User: A helix proline, followed closely by two arginines, marks this site on holo-[acyl-carrier-protein] synthase from Actinomycetota.

Target: MSGAVVLGVGVDLVHVPSFEQQLELAGSRFAGVFTPGERRDVADRAAGHGGGSGRHLAVRWAAKEALVKAWSASLFGEPPVMGDEALRQVEVVCDAWGRPRLRLLGAVATHLPDVETHLSLAHDADHALAYVLLTH

Starting minibinder: MSEEEMKRKAKEVFEEYVEEALSFDDEEELRKFEKVLKKEVNKKLGGEWNALAYRDERRGELYFWFYNDDYEVDLFYKEGIEVEFLDKR

The two are predicted to dock like this:
């Protein structure tokens, strides 16, 4: 990272069955954070694998949370900038080969105009993990 | 307001602004335009709606995503206008 400055790091670990249960609750705000593009990507992946969409949503939830945590870390000593709305403004996008990256939308993008995001995802057993590094 | 009326009014906002939104070359211009969309969707539908606008370059689509605590209306353009509605209550 020659020339880059690390602003913050965030990690989130998601227990997939518990996350899936929360998505099924009536009025769940968790479902409202996924962009139309994410919902369509997840539906496409679920159809290809023959399983449900919940695990694909869980990994995207982890990525969104990790971004918000990394941003929060970069604000150490300062008040929060955004509330819960931030999660819907962080989108996981994939290239043709399924490699994930983050895309910042709306006010999140406005607050982080010159920030690069670096995303890595992992799965093991019933858990999904996301790691986000913010650089300047 | 009924689901059908919300979808119709949101579609009217989309139809009025889609060509202008398509004319922007970068995402920052489109993001600045969200304030116009937020103003217009609240004018048409009333309440406390929010608006996001963005491109899905992989699918070649432009999205307007209108939402509040109770509902979401997703509109997108590729070869025509498509509308999706979510009742979160």
């Amino acid at each position: 990272m020659s020339g880059a400055v690390v602003l913050g790091v965030g990690v989130d670990l998601v227990h997939v069955p518990s996350f899936e249960q929360q998505l099924e609750l009536a009025g769940s705000r968790f479902a409202g954070v996924f962009t139309p593009g994410e919902r369509r990507d997840v539906a496409d992946r679920a159809a290809g694998h023959g399983g449900g969409s919940g695990r694909h949503l869980a990994v995207r939830w982890a990525a969104k949370e990790a971004l918000v945590k990394a941003w929060s870390a970069s604000l150490f000593g300062e008040p929060p900038v955004m509330g819960d709305e931030a999660l819907r403004q962080v989108e996981v996008v994939c290239d043709a080969w399924g490699r994930p990256r983050l895309r910042l939308l709306g006010a999140v993008a406005t607050h982080l105009p010159d920030v690069e995001t670096h995303l890595s995802l992992a799965h093991d057993a019933d858990h999904a993990l996301a790691y986000v590094l913010l650089t300047h | 307001m009924s689901e059908e009326e919300m979808k119709r009014k949101a579609k009217e906002v989309f139809e009025e602004y889609v060509e202008e939104a398509l004319s922007f070359d970068d995402e920052e211009e489109l993001r600045k335009f969200e304030k116009v969309l937020k103003k217009e969707v609240n004018k048409k539908l009333g309440g406390e709606w929010n608006a996001l606008a963005y491109r899905d370059e992989r699918r070649g689509e432009l999205y307007f995503w209108f939402y509040n605590d109770d509902y979401e209306v997703d509109l997108f353009y590729k070869e025509g206008i498509e509308v999706e509605f979510l009742d979160k209550r």

How do they meet?

Reply: Every structure and outcome here is computed, not measured. The binder's sheet covers target Pro36, with acidic side chains facing target Arg39, Arg40 and Arg88. Residues not labelled as the target's are the binder's. Each trial is compared with the incumbent, the best design so far, and only improvements carry forward.

User: Is p.Arg59Lys/p.Phe76Tyr predicted to bind more strongly?

Reply: No, more weakly. Loop residue Arg59 forms salt bridges with target Asp41 and Asp44, while Phe76, on the third strand, rests against target Arg40. The variant cannot be placed reliably, and either mutation could be responsible.

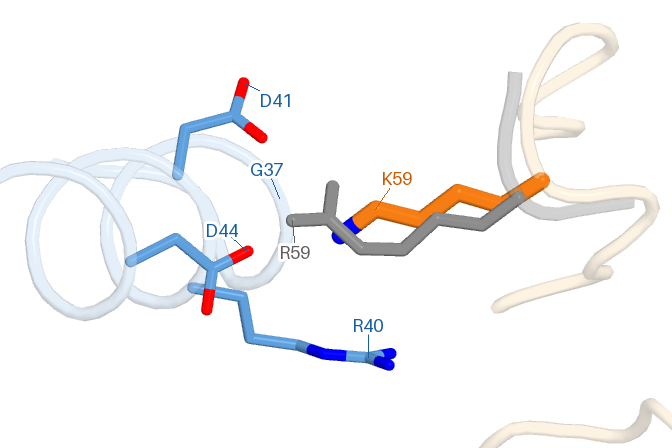
Overlaid on the incumbent's pose, p.Arg59Lys (old side chain gray, new orange) appears with target Asp41 and Asp44 (blue). The close-ups each come from a single predicted structure, whose polar contacts are dashed; only those that persist from model to model count as bonds in the text.

User: Stronger or weaker for p.Arg58Glu/p.Phe76Leu/p.Arg89Val?

Reply: Weaker, in the prediction. Arg58 loses the positive charge that pairs with target Asp41, and Phe76 its ring; Arg89 only grazes the target to begin with. The new contacts are uncertain.

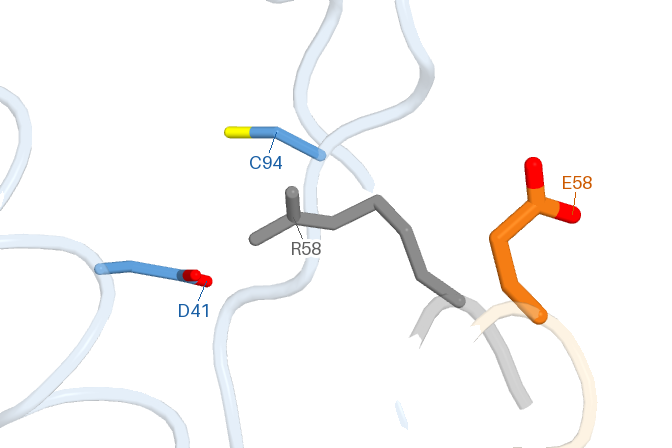
Overlay of p.Arg58Glu with target Asp41 and Cys94.

User: Would dropping p.Leu52Ser/p.Glu72Tyr/p.Asp74Glu mean missing a better binder?

Reply: No, predicted binding falls sharply. Leu52 meets target Gln89, and third-strand Glu72 and Asp74 both pair with target Arg39. Removing one acid and lengthening the other may spoil that pairing, though no dependable pose emerges.

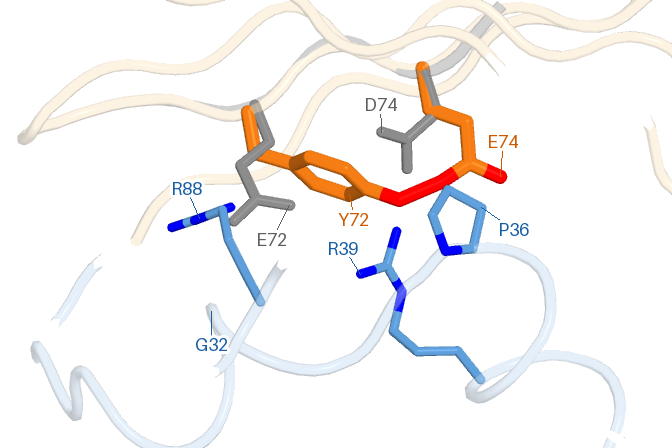
Overlay of p.Glu72Tyr/p.Asp74Glu with target Pro36, Arg39 and Arg88.

User: Say what p.Arg55Ala/p.Arg58Glu/p.Arg59Lys does to the interaction.

Reply: It greatly loosens the modelled interaction, leaving the pose unresolved. Arg55 hydrogen-bonds to target Arg103 through backbone, which alanine retains. Losing positive charge near target Asp41 and Asp44 may contribute.

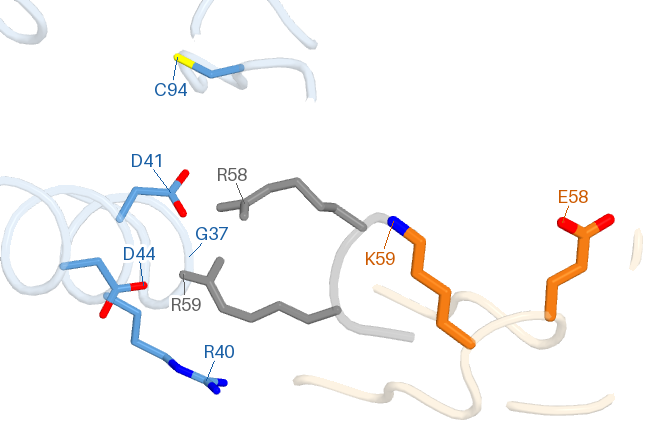
Overlay of p.Arg58Glu/p.Arg59Lys with target Asp41 and Asp44.

User: Does binding survive p.Glu72Asp intact?

Reply: No, it is predicted to weaken. Glu72 bridges target Arg39 and Arg88. Aspartate keeps the charge but is one carbon shorter, so reach probably matters, although its placement is uncertain.

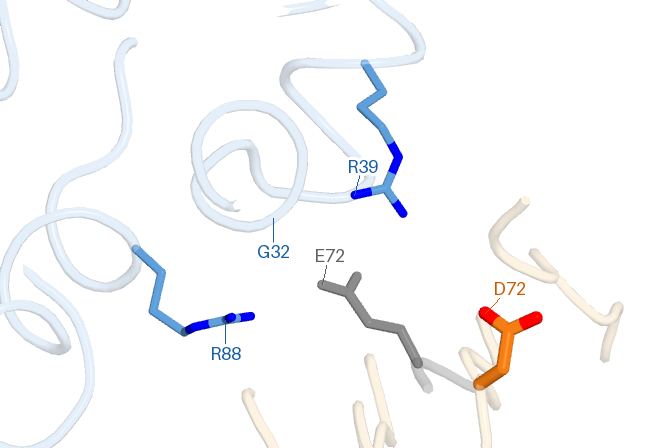
Overlay of p.Glu72Asp with target Arg39 and Arg88.

User: Is p.Glu27Ala/p.Arg31Ala predicted to bind more strongly?

Reply: No, more weakly. On the second helix, Glu27 pairs with target Arg103, and Arg31 lies against target Gly106 and Ala109. Alanine offers neither charge nor reach, a plausible cause without a trustworthy pose to confirm it.

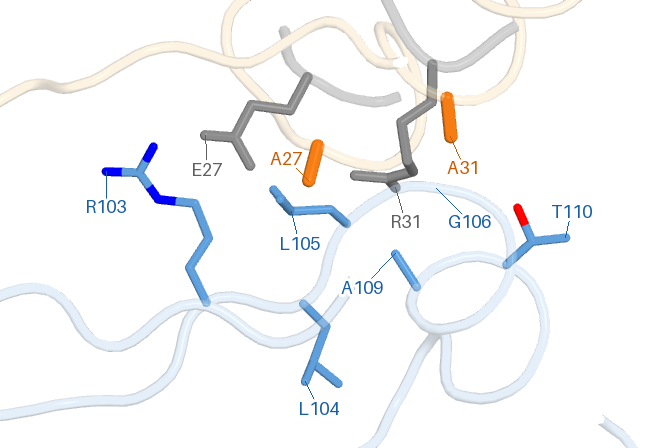
Close-up of p.Glu27Ala/p.Arg31Ala with target Arg103, Gly106 and Ala109.

User: Stronger or weaker for p.Arg58Glu?

Reply: Neither; predicted binding is about equal, so the incumbent stays. Glu58 gives up the salt bridge to target Asp41 and just brushes target Cys94. Glu27's bridge also disappears, suggesting both are dispensable here.

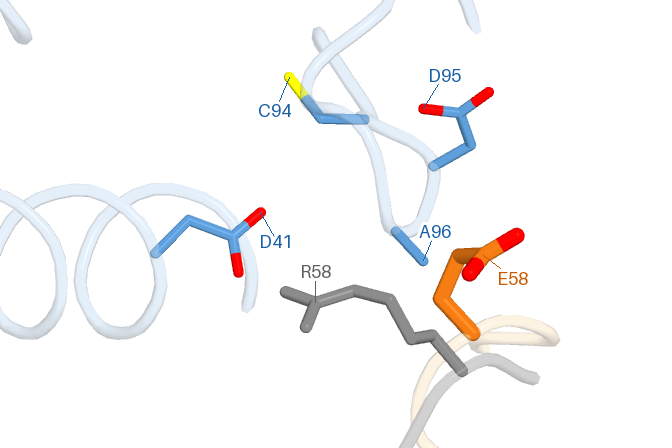
Close-up of p.Arg58Glu with target Asp41 and Cys94.

User: I'm tempted to drop p.Tyr63Glu/p.Tyr67Arg. Would I miss a better binder?

Reply: No, computed binding declines. On the second strand, Tyr63 covers target Pro36 and hydrogen-bonds to target Arg40; Tyr67 engages target Glu85 and Arg88. Charged replacements may pack poorly, but their arrangement is unresolved.

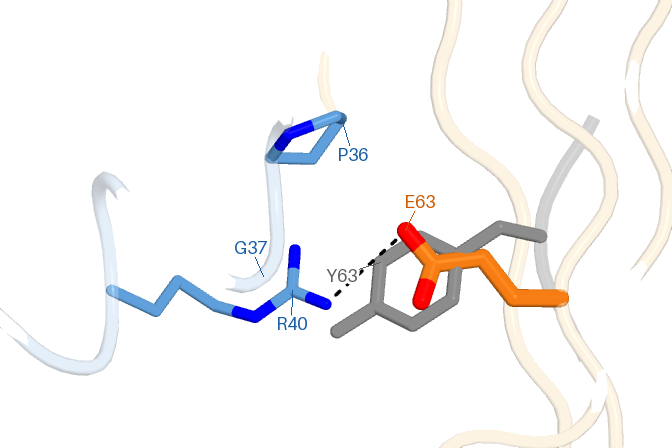
Close-up of p.Tyr63Glu with target Pro36 and Arg40.

User: What does p.Tyr63Ile do to the interaction?

Reply: It tightens the predicted interaction and becomes the incumbent. Ile63 still meets target Pro36 but loses the hydrogen bond, and Phe76 now reaches that proline too. Better nonpolar packing seems to outweigh both that loss and Glu72's lost bridge to target Arg88.

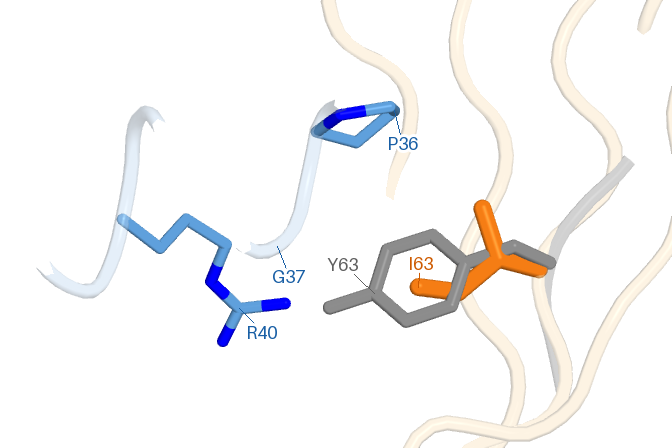
Close-up of p.Tyr63Ile with target Pro36 and Arg40.

User: Does binding survive p.Leu52Gln/p.Tyr54Gln/p.Arg58Glu intact?

Reply: No, modelled binding weakens greatly. First-strand Tyr54 lies against target Arg103 and Leu105; glutamine keeps only the leucine contact, adding a hydrogen bond to target Glu91. Position 52 stays marginal, position 58 loses its bridge, and Trp65 and Tyr67 shed contacts, suggesting wider disruption.

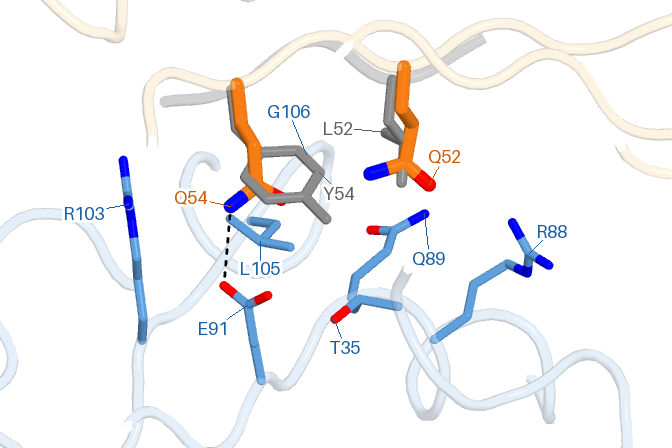
Close-up of p.Leu52Gln/p.Tyr54Gln with target Glu91, Arg103 and Leu105.

User: Is p.Arg58Asn/p.Arg59Tyr/p.Leu86Ser predicted to bind more strongly?

Reply: No, far more weakly. Both arginines facing target Asp41 go, as does the leucine against target Arg39. With no reliable pose, lost charge and lost packing both remain possible causes.

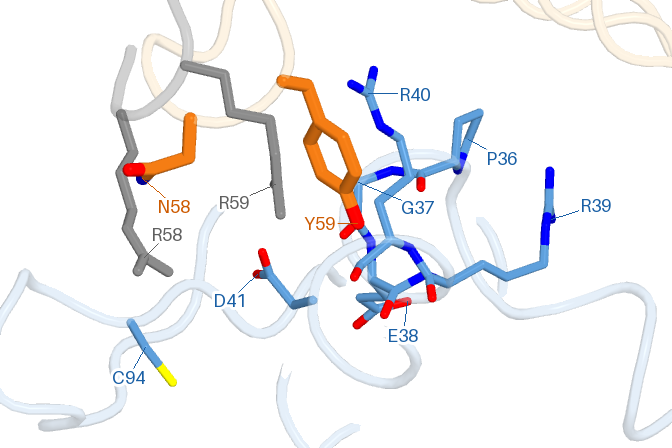
Overlay of p.Arg58Asn/p.Arg59Tyr with target Arg40 and Asp41.

User: Stronger or weaker for p.Glu61Phe/p.Phe76Tyr/p.Arg89Met?

Reply: Much weaker, by prediction. Phe61 replaces a salt bridge to target Arg40 with packing, Tyr76 keeps target Pro36 but leaves that arginine, and Met89 makes no lasting contact. The arginine may need its acidic partner.

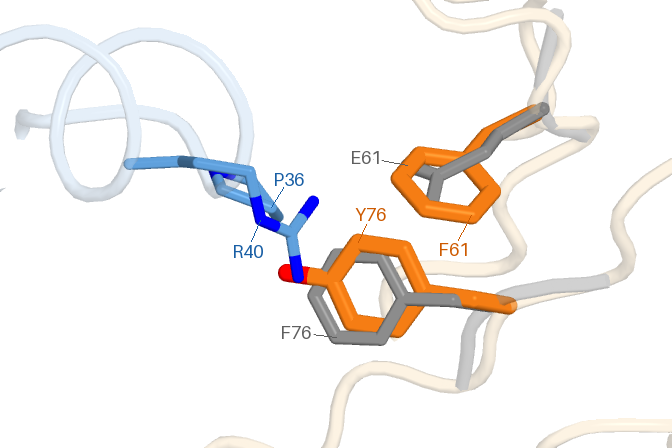
Close-up of p.Glu61Phe/p.Phe76Tyr with target Pro36 and Arg40.

User: Would skipping p.Arg31Gln/p.Leu52Tyr/p.Trp65Phe cost me a better binder?

Reply: No, expected binding drops steeply. Gln31 leaves target Gly106 and Ala109, though Tyr52 picks up the glycine. The smaller Phe65 loses target Phe34 and Thr35, and Tyr67 loses contacts too. No single mutation can be blamed.

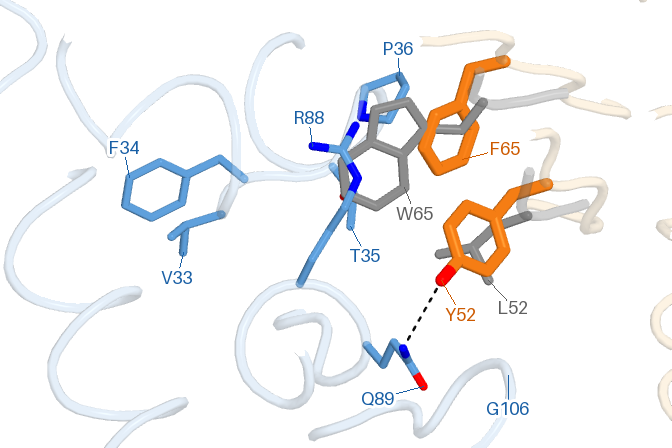
Close-up of p.Leu52Tyr/p.Trp65Phe with target Phe34, Thr35 and Gly106.

User: Say what p.Trp65Arg/p.Leu86Ile/p.Lys88Leu does.

Reply: It strengthens predicted binding, and all three mutations carry forward. Arg65 keeps target Thr35 and Pro36 and hydrogen-bonds to target Arg88's backbone, despite their like charges. Ile86 only skims target Arg39. Leu88 settles against target Ala31 and Gly32, perhaps also relieving the lysine's repulsion from target Arg88.

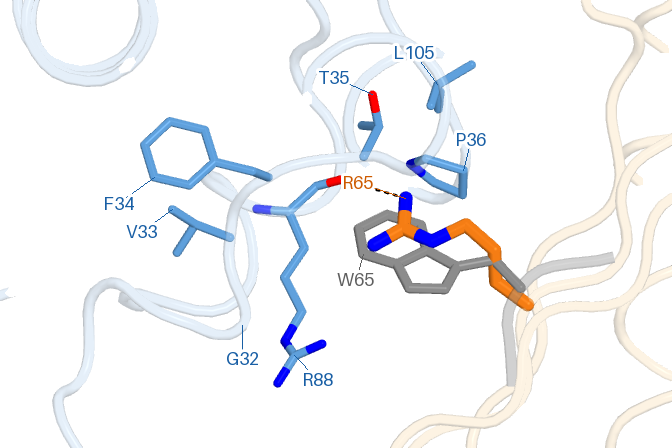
Close-up of p.Trp65Arg with target Thr35, Pro36 and Arg88.

User: Does binding survive p.Arg55Trp/p.Asp56Tyr/p.Arg58Phe intact?

Reply: No, it weakens in the prediction. Trp55 preserves the backbone hydrogen bond. Tyr56 and Phe58 exchange salt bridges to target Arg40 and Asp41 for packing around target Glu91 and Cys94, respectively, which apparently does not compensate.

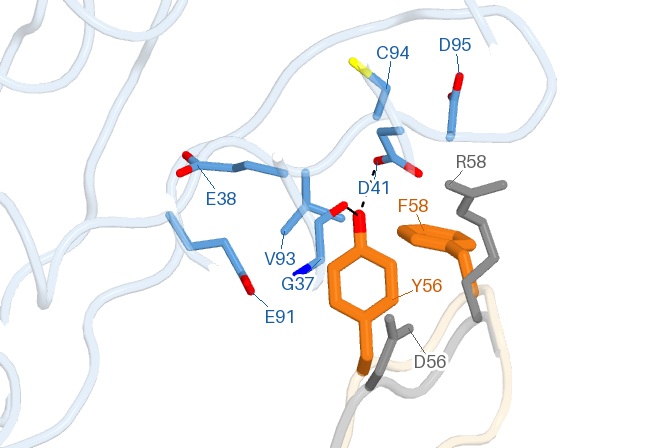
Close-up of p.Asp56Tyr/p.Arg58Phe with target Asp41, Glu91 and Cys94.

User: Is p.Phe14Val/p.Arg65Asn predicted to bind more strongly?

Reply: Yes, and it becomes the incumbent. Asn65 keeps target Pro36 and, while losing the backbone hydrogen bond, removes a positive charge beside target Arg88. Glu72 and Ile86 now engage target Arg39. Position 14, in the first helix, has no stable target contact either way but could act through the fold.

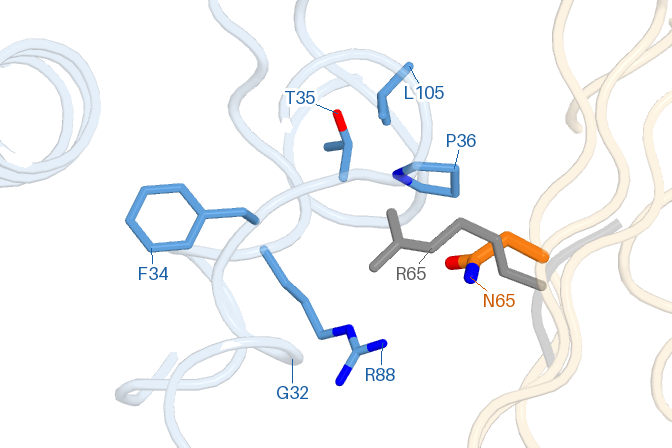
Close-up of p.Arg65Asn with target Pro36 and Arg88.

User: Stronger or weaker for p.Glu27Lys/p.Glu61Asp?

Reply: Far weaker, as modelled, and the binder sits differently. The shorter Asp61 loses the bridge to target Arg40, while position 27, previously free, grazes target Asp44. Either lost reach or reversed charge could drive the shift.

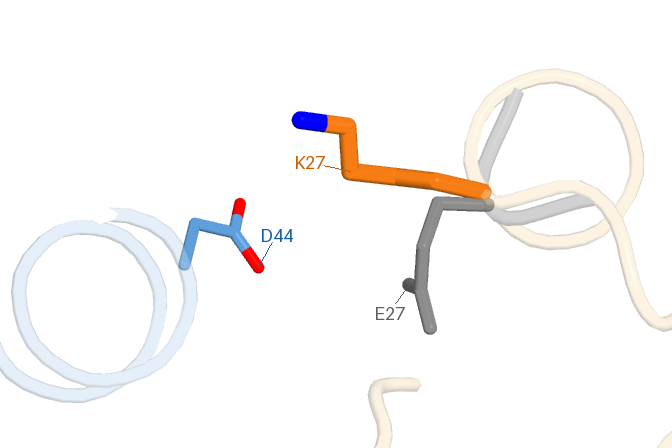
Close-up of p.Glu27Lys with target Asp44, the incumbent overlaid on the new pose.

User: Would dropping p.Met6Ile/p.Arg31Ala mean missing a better binder?

Reply: No, predicted binding declines. Ala31 loses target Gly106 and Ala109. That seems the likelier cause, since position 6, in the first helix, holds no target contact before or after.

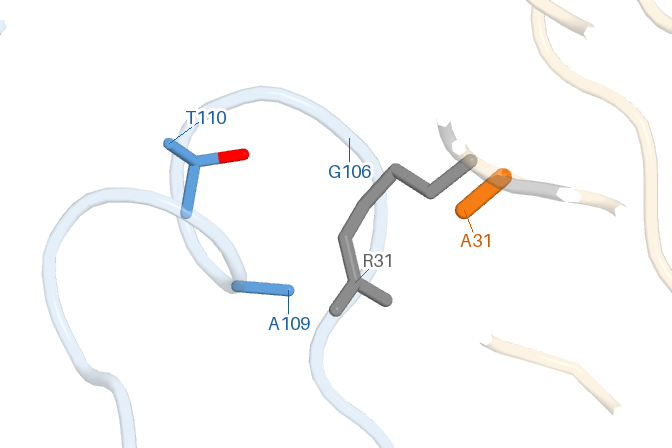
Close-up of p.Arg31Ala with target Gly106 and Ala109.

User: What does p.Glu34Lys/p.Asp56Asn do to the interaction?

Reply: It loosens the computed interaction greatly. Position 34 stays peripheral, but nearby Arg31 loses target Gly106. Asn56 hydrogen-bonds to target Asp41, which Arg59 no longer bridges. Those losses may outweigh new bridges from Glu82 and Glu84 to target Arg40.

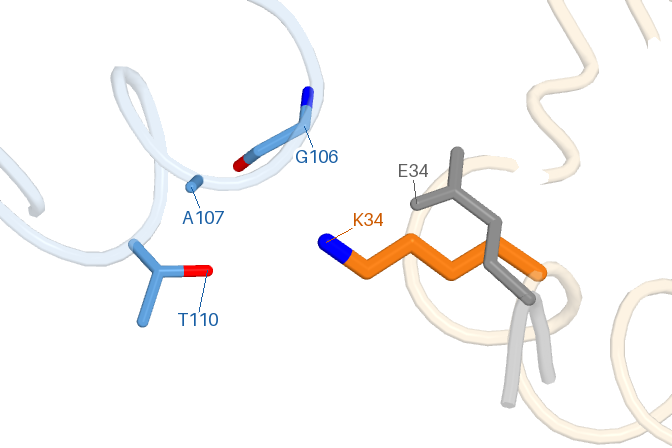
Close-up of p.Glu34Lys with target Gly106, Ala107 and Thr110.

User: Which design is best overall?

Reply: Relative to the start, it carries p.Phe14Val/p.Tyr63Ile/p.Trp65Asn/p.Leu86Ile/p.Lys88Leu and is predicted to bind far better, with a confidently modelled interface.

Final design: MSEEEMKRKAKEVVEEYVEEALSFDDEEELRKFEKVLKKEVNKKLGGEWNALAYRDERRGELIFNFYNDDYEVDLFYKEGIEVEFIDLR

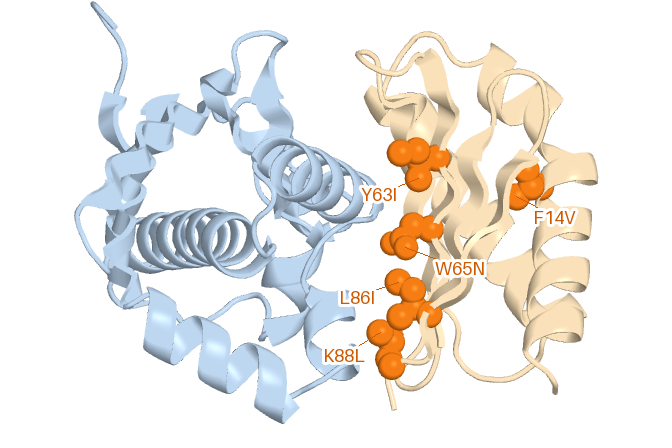
The final complex, with the target pale blue, the binder pale orange and changed side chains as orange spheres.

User: What does this target want from a binder?

Reply: The predictions favor nonpolar Ile63 and Phe76 around target Pro36, alongside compact, neutral Asn65. They favor acids facing the arginines: Glu61 for target Arg40, Asp74 for target Arg39, and Glu72 for target Arg39 and Arg88. Arg59 supplies positive charge for target Asp41 and Asp44, while long Arg31 and aromatic Tyr54 and Tyr67 extend the packing.

They disfavor shortening those glutamates, trimming Arg31 or replacing salt bridges with aromatic bulk, although position 58 tolerates charge reversal alone. The preferences for Ile63 and Glu72 come from single mutations; the others are inferred from combined changes and contacts.